User: The target is a PTS EIIA type-2 domain-containing protein from Planctomycetota, possibly just one domain of it. Where does this nanobody sit on it?

Target: MLLTDLLHPDCIEVPLVCKNKQDAIFQLIDTLAQKHNLTDAQQLKDAVWERENTRTTGMGFHIAIPHGKTSSCDKLIMGVGIPQEPLEFGSVDGKPVKLILLLISPADQTKEHIQVLSAVSRMLVIEDVREAFFHAKEKPEVYDLLVKYQPSD

Starting nanobody: EVQLVESGGGVVQPGRSLRLSCAASGFTISSVVMHWVRQAPGKGLEWIGYIDEGGITFYNPSLKSLVTISRDDSTNTLYLQMNSLRAEDTAIYYCAKDAERDEDDPPPLMIDYWGKGTLVTVSS

A model of the two together, with the target as the first chain:
Amino acid sequence: MLLTDLLHPDCIEVPLVCKNKQDAIFQLIDTLAQKHNLTDAQQLKDAVWERENTRTTGMGFHIAIPHGKTSSCDKLIMGVGIPQEPLEFGSVDGKPVKLILLLISPADQTKEHIQVLSAVSRMLVIEDVREAFFHAKEKPEVYDLLVKYQPSD
Amino acid sequence: EVQLVESGGGVVQPGRSLRLSCAASGFTISSVVMHWVRQAPGKGLEWIGYIDEGGITFYNPSLKSLVTISRDDSTNTLYLQMNSLRAEDTAIYYCAKDAERDEDDPPPLMIDYWGKGTLVTVSS
Repeated sequence: MLLTDLLHPDCIEVPLVCKNKQDAIFQLIDTLAQKHNLTDAQQLKDAVWERENTRTTGMGFHIAIPHGKTSSCDKLIMGVGIPQEPLEFGSVDGKPVKLILLLISPADQTKEHIQVLSAVSRMLVIEDVREAFFHAKEKPEVYDLLVKYQPSD
Repeated sequence: EVQLVESGGGVVQPGRSLRLSCAASGFTISSVVMHWVRQAPGKGLEWIGYIDEGGITFYNPSLKSLVTISRDDSTNTLYLQMNSLRAEDTAIYYCAKDAERDEDDPPPLMIDYWGKGTLVTVSS
């Protein structure tokens, strides 16, 4: 499964203009909900926020991967945001976030959910890849970076 | 108490191979993702690769043909085999423990413990 199969270019926010961590997550969810015609965006916001409050998805290296599951979608969908300013996220390394990848998955696709999170991590452990995403200025640029660097297996 | 102790570093001639070891204590090495990371003089951290709980390895594409990560569960030891060493491979090499995961945690970048490192110098 390629990450580009999950990401519509309209679900990329560059810059993501937000007040705080919650606002960033909620704007990305609204973008996904509009593009994918999700009928229960508020319930999804509540679920993703509850998961985030259990343990931060700010994984370090200026990356966050907020995520959640819903019964209102039939495939995994992804949103990407690059905050206009580095965003306080409560990350495990204490550093602000420069790239947010939001993953929303059908409730019955836990295996695929974990596989996508692993693929995102494998891509982003490479410093040069992270730096390229951090400096992207436009939606097509972000999408092209995903095409170039996404794991092929 | 989690401890990671790297060994096997030293001075080695270009073109040679070297195997580094990381002895782990305080946890079972096969229960988490384990990483190798290096830092060349004056440079940032460069991720080398990891081995997951099931023994599946993933590598930095720029290093994939030069390195092999393995582990020995019976001795709780992680290994890094490096081949055809070059002067640019001179660095401090660290093993690192990823945080324990549940099904919803983002996998491999949540390193919670680092070893002290072992210096490899590639020099004639």

Reply: It covers a hydrophobic patch at target Met59, Phe61, Val125 and Ile126, and reaches target Arg51 and Arg122. Numbering is sequential along each chain, not by an antibody scheme. The structures are computed, so every effect on binding is a prediction rather than a measurement.

User: The start is our incumbent, the design to beat. In CDR3, Asp104 grazes target Lys69, His113 and Leu117. How does the D104S mutant stack up?

Reply: Behind on predicted binding. No reliable pose emerges, but the lost negative charge may matter near target Lys69.

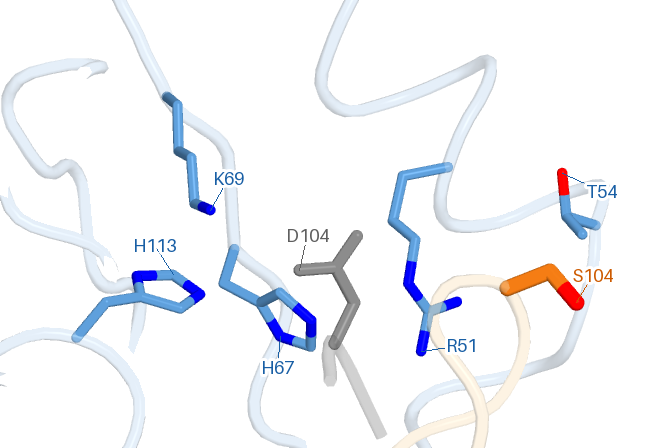
D104S, overlaid on the earlier pose near target His67, Lys69 and His113, with the old side chain gray, the new orange and target residues blue. Dashes in these pictures mark polar contacts in a single prediction; only those that persist from model to model count as bonds in the text.

User: CDR3's Asp102 has no stable contact, while its Met110 rests on target Met59. Which way does affinity move with D102L and M110F?

Reply: Downward, in the prediction. The pose is uncertain, and neither replacement can be blamed alone.

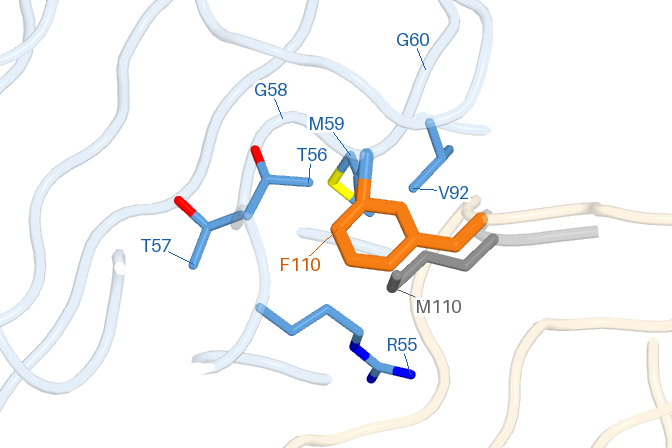
M110F beside target Thr56, Met59 and Val92.

User: CDR3's Asp105 forms a salt bridge with target Arg51. Is binding worse or better with D105L?

Reply: Far worse, as modelled, with no dependable pose. Leucine cannot form that bridge, which probably explains the loss.

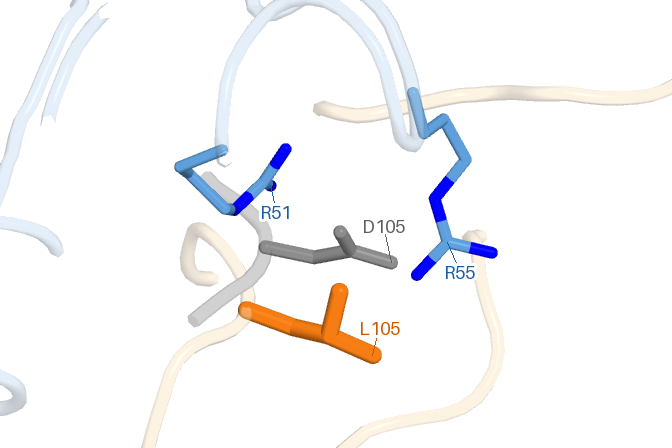
D105L beside target Arg51 and Arg55.

User: D105E and M110F change the residues touching target Arg51 and Met59. Does this mutant hold on as well as the incumbent?

Reply: No, it is predicted to hold less well, and its placement is unclear. The charge survives, so added length or bulk may be responsible.

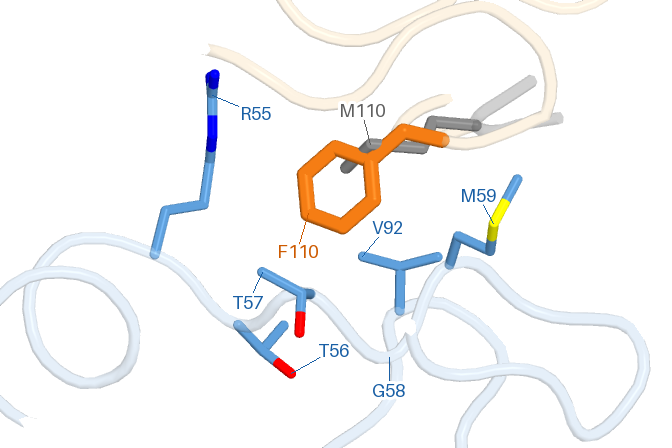
M110F near target Arg55, Gly58 and Met59.

User: CDR3's Pro107 brushes target Ser118 and Ser121. How does P107F compare?

Reply: Far behind in computed binding, without a settled pose. Proline may shape the loop, or phenylalanine may be too large beside this target helix.

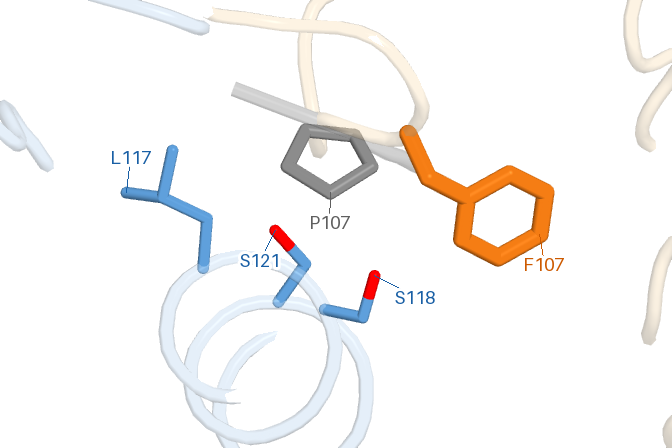
P107F beside target Leu117, Ser118 and Ser121.

User: In CDR3, Glu100 skims target Arg55, Leu109 lies against target Met59, Phe61 and Val125, and Met110 meets target Met59. Where does affinity go with E100P, L109F and M110F?

Reply: Predicted affinity falls. No trustworthy pose shows why, and the individual effects cannot be separated.

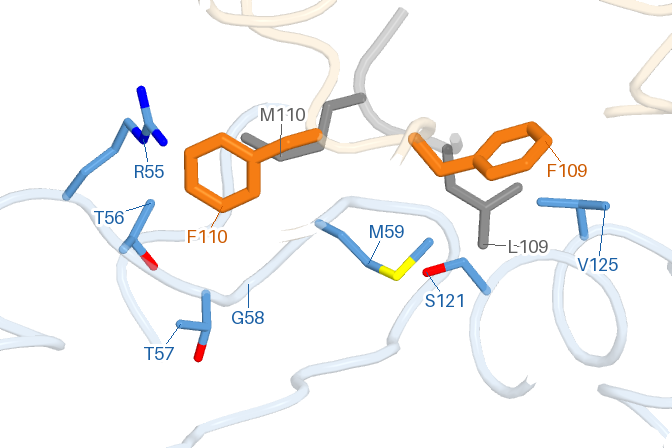
L109F and M110F near target Met59, Ser121 and Val125.

User: Is binding worse or better with D102L and L109F, replacing the unengaged aspartate and the leucine on that hydrophobic patch?

Reply: Better, by prediction, making this the incumbent. Binder Leu102 now leans on target Arg55, while Phe109 keeps the old leucine's partners. Leucine may suit arginine's hydrocarbon stem, and the ring may fill the patch more fully, but neither earns sole credit.

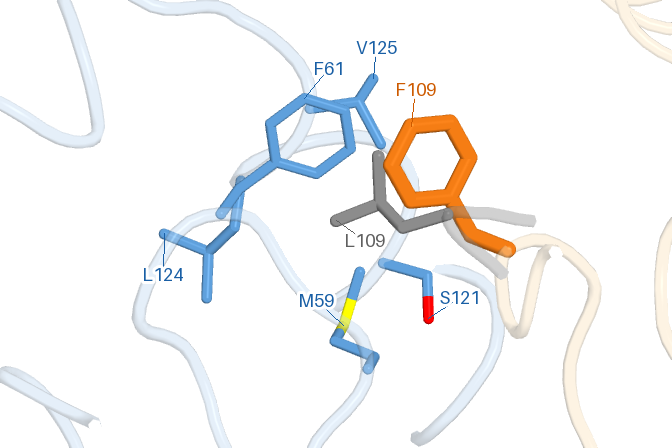
L109F among target Met59, Phe61, Leu124 and Val125.

User: CDR2's Phe58 rests against target Arg122, and CDR3's Arg101 just reaches target Arg55. With F58E and R101L, does the nanobody hold on as well?

Reply: No, its expected grip is far weaker, and its pose is unresolved. Glutamate could in principle pair with arginine, but aromatic packing may matter more. R101L could also contribute.

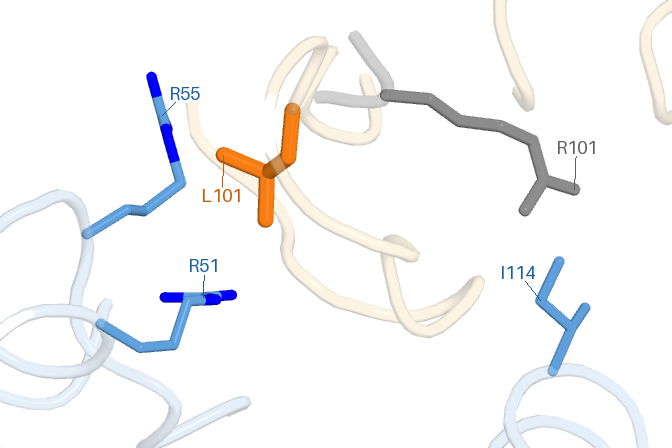
R101L near target Arg51, Arg55 and Ile114.

User: CDR2's Tyr50 now only grazes target Arg122. Binder Glu100 hydrogen-bonds through its backbone to target Arg55, and binder Asp105 forms salt bridges with target Arg51 and Arg55. How does a mutant with Y50W, E100P and D105E stack up?

Reply: Ahead in predicted binding, so all three stay. Binder Trp50 presses on target Ser121 and Arg122, and binder Pro100 keeps the backbone bond. Binder Glu105 packs against target Arg51 and His67, with a salt bridge to the first and a hydrogen bond to the second. Binder Pro106 shifts from target Leu117 to Ile114. A broader ring, stiffer loop and longer acid may each help.

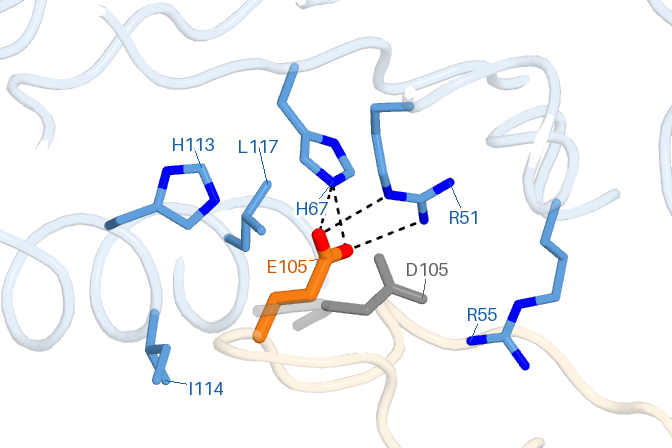
D105E beside target Arg51, Arg55 and His67.

User: Binder Pro100 and Leu102 both engage target Arg55. Which direction does affinity take with P100A and L102R?

Reply: Sharply downward, as computed, with no convincing pose. Alanine may loosen the loop, and arginine may repel target Arg55.

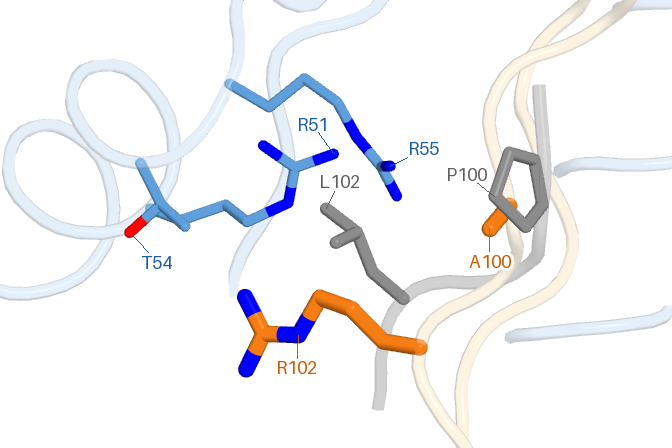
P100A and L102R near target Arg51, Thr54 and Arg55.

User: Binder Met110 now touches target Thr56 and Met59. Is binding worse or better with M110F alone?

Reply: It is predicted to be worse. The ring meets target Thr57, Gly58, Met59 and Val92 but loses Thr56, while binder Pro106 regains target Leu117. Despite the new contacts, flexible methionine perhaps fits this target loop better.

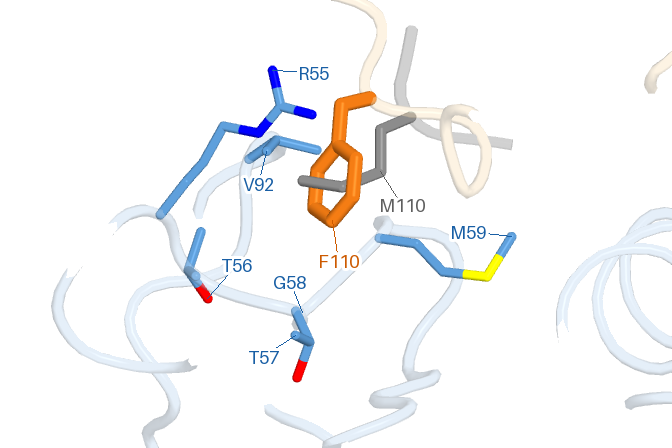
M110F beside target Thr56, Thr57, Gly58, Met59 and Val92.

User: CDR2's Ile56 has no lasting contact, and CDR3's Pro108 sits against target Ile65. Does a mutant with I56S and P108N hold on as well?

Reply: Yes, and even better in the prediction, so it becomes the incumbent. Binder Ser56 remains unengaged, and binder Asn108 meets target Met59. Binder Pro106 adds target Leu117 and Ser118, while binder Glu105 loses its packing against target Arg51. The loop may settle more comfortably, though neither replacement is isolated.

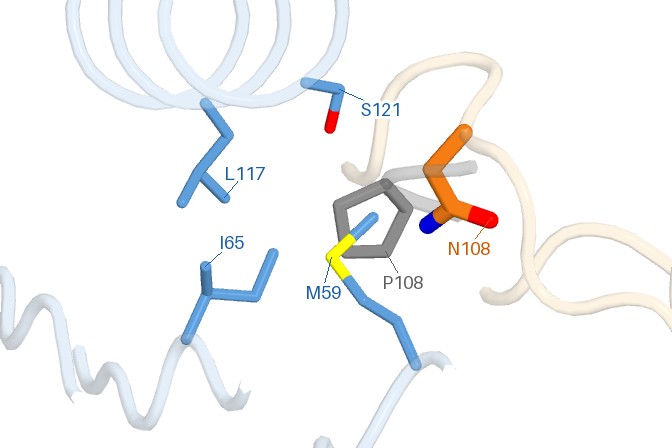
P108N near target Met59, Ile65, Leu117 and Ser121.

User: Binder Arg101 brushes target Arg55, and CDR3's Pro106 lies on target Ile114, Leu117 and Ser118. How does R101Y with P106V compare?

Reply: Far behind on modelled binding, with no reliable placement. Losing proline's fit against the helix is a plausible cause, but the tyrosine may also hurt.

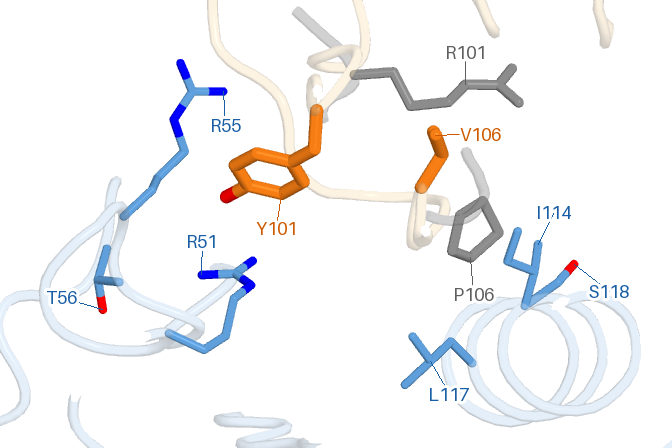
R101Y and P106V near target Arg55, Ile114, Leu117 and Ser118.

User: In this incumbent, Met110 contacts target Arg55, Thr56, Met59 and Val92. Which way does M110F move affinity here?

Reply: Steeply downward, by prediction. Phenylalanine keeps those partners except, again, target Thr56. Binder Asn108, Phe109 and Trp114 also lose target Met59, Leu124 and Phe61, respectively, suggesting that the rigid ring disturbs neighbouring packing.

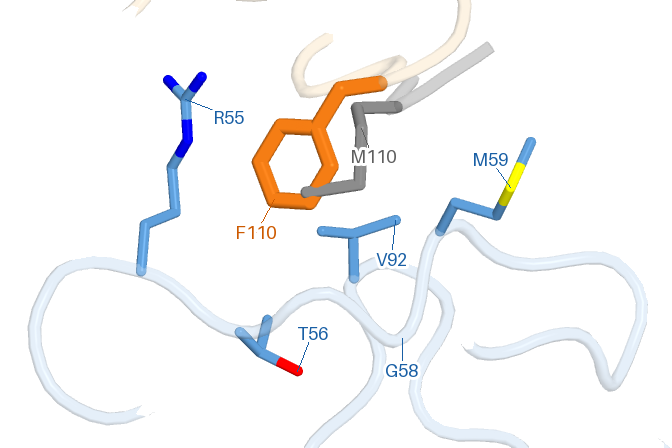
M110F among target Arg55, Thr56, Met59 and Val92.

User: Binder Phe58 and Leu102 rest on target Arg122 and Arg55, respectively. Binder Asp104 now forms a salt bridge with target Lys69 and touches target Thr110. Is binding worse or better with F58E, L102N and D104S?

Reply: Far worse, as computed. The pose is undetermined, but giving up hydrophobic packing and a charge pair together is probably costly.

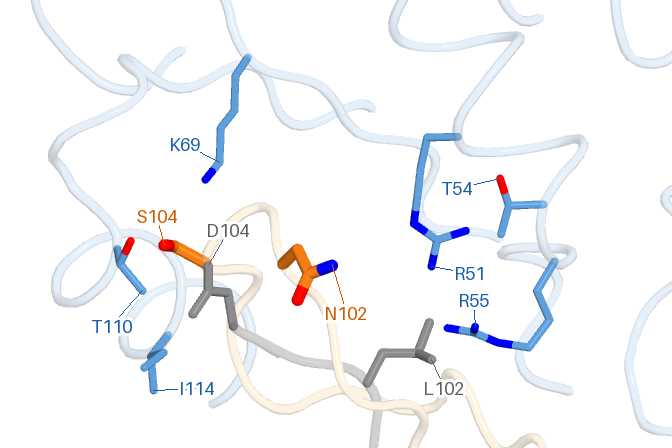
L102N and D104S near target Arg55, Lys69 and Thr110.

User: CDR3's Asp98 makes no consistent target contact. Does the D98N mutant hold on as well as the incumbent?

Reply: Yes, it is predicted to hold far better, and the replacement is kept. Asn98 has no steady target partner either, though binder Phe109 gains target Ile63. The contacts hardly explain so large a gain; removing the charge may favor the loop's bound shape.

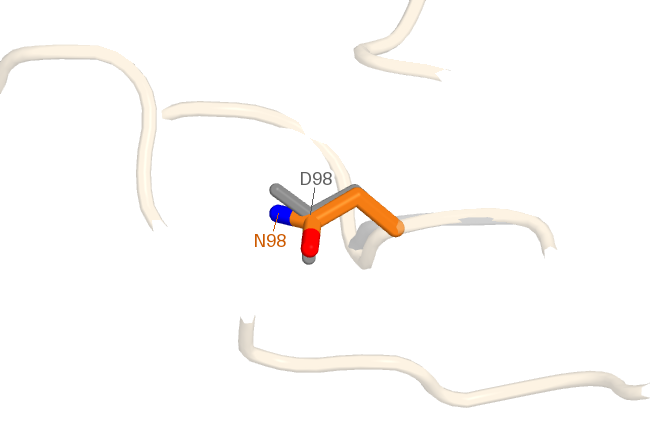
D98N, with no target residue close enough to draw.

User: Which design comes out best overall?

Reply: The one carrying Y50W, I56S, D98N, E100P, D102L, D105E, P108N and L109F. Its predicted binding is far better than the start's, and its interface is confidently modelled.

Final nanobody: EVQLVESGGGVVQPGRSLRLSCAASGFTISSVVMHWVRQAPGKGLEWIGWIDEGGSTFYNPSLKSLVTISRDDSTNTLYLQMNSLRAEDTAIYYCAKNAPRLEDEPPNFMIDYWGKGTLVTVSS

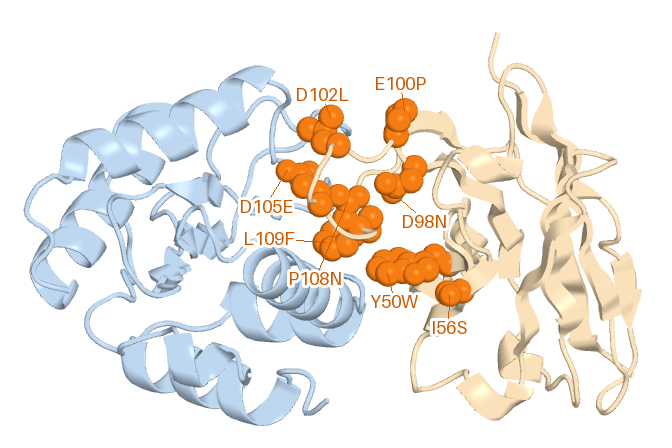
The whole final complex, with the target pale blue, the binder pale orange and side chains that differ from the start as orange spheres.

User: What does this target want from a binder?

Reply: The predictions favor a hydrophobic center flanked by acids. Binder Phe109 covers the patch around target Met59, Phe61 and Val125, while flexible binder Met110 follows the target loop around Thr56. Binder Asp104 pairs with target Lys69, and binder Glu105 with target Arg51 and His67.

They also favor nonpolar packing on other target arginines: binder Leu102 on Arg55, and binder Trp50 and Phe58 on Arg122. Framework Trp47, Asn60 and Pro61 cover target Ile126. Within CDR3, neutral Asn98 is preferred to aspartate, and prolines at 100, 106 and 107 probably support the loop's shape.

The clearest things to avoid are phenylalanine at binder 107 or 110 and loss of the acids at 104 or 105. Preferences at binder 50, 56, 58, 100, 101, 102, 106, 108 and 109 are less certain, because those positions change only in combination.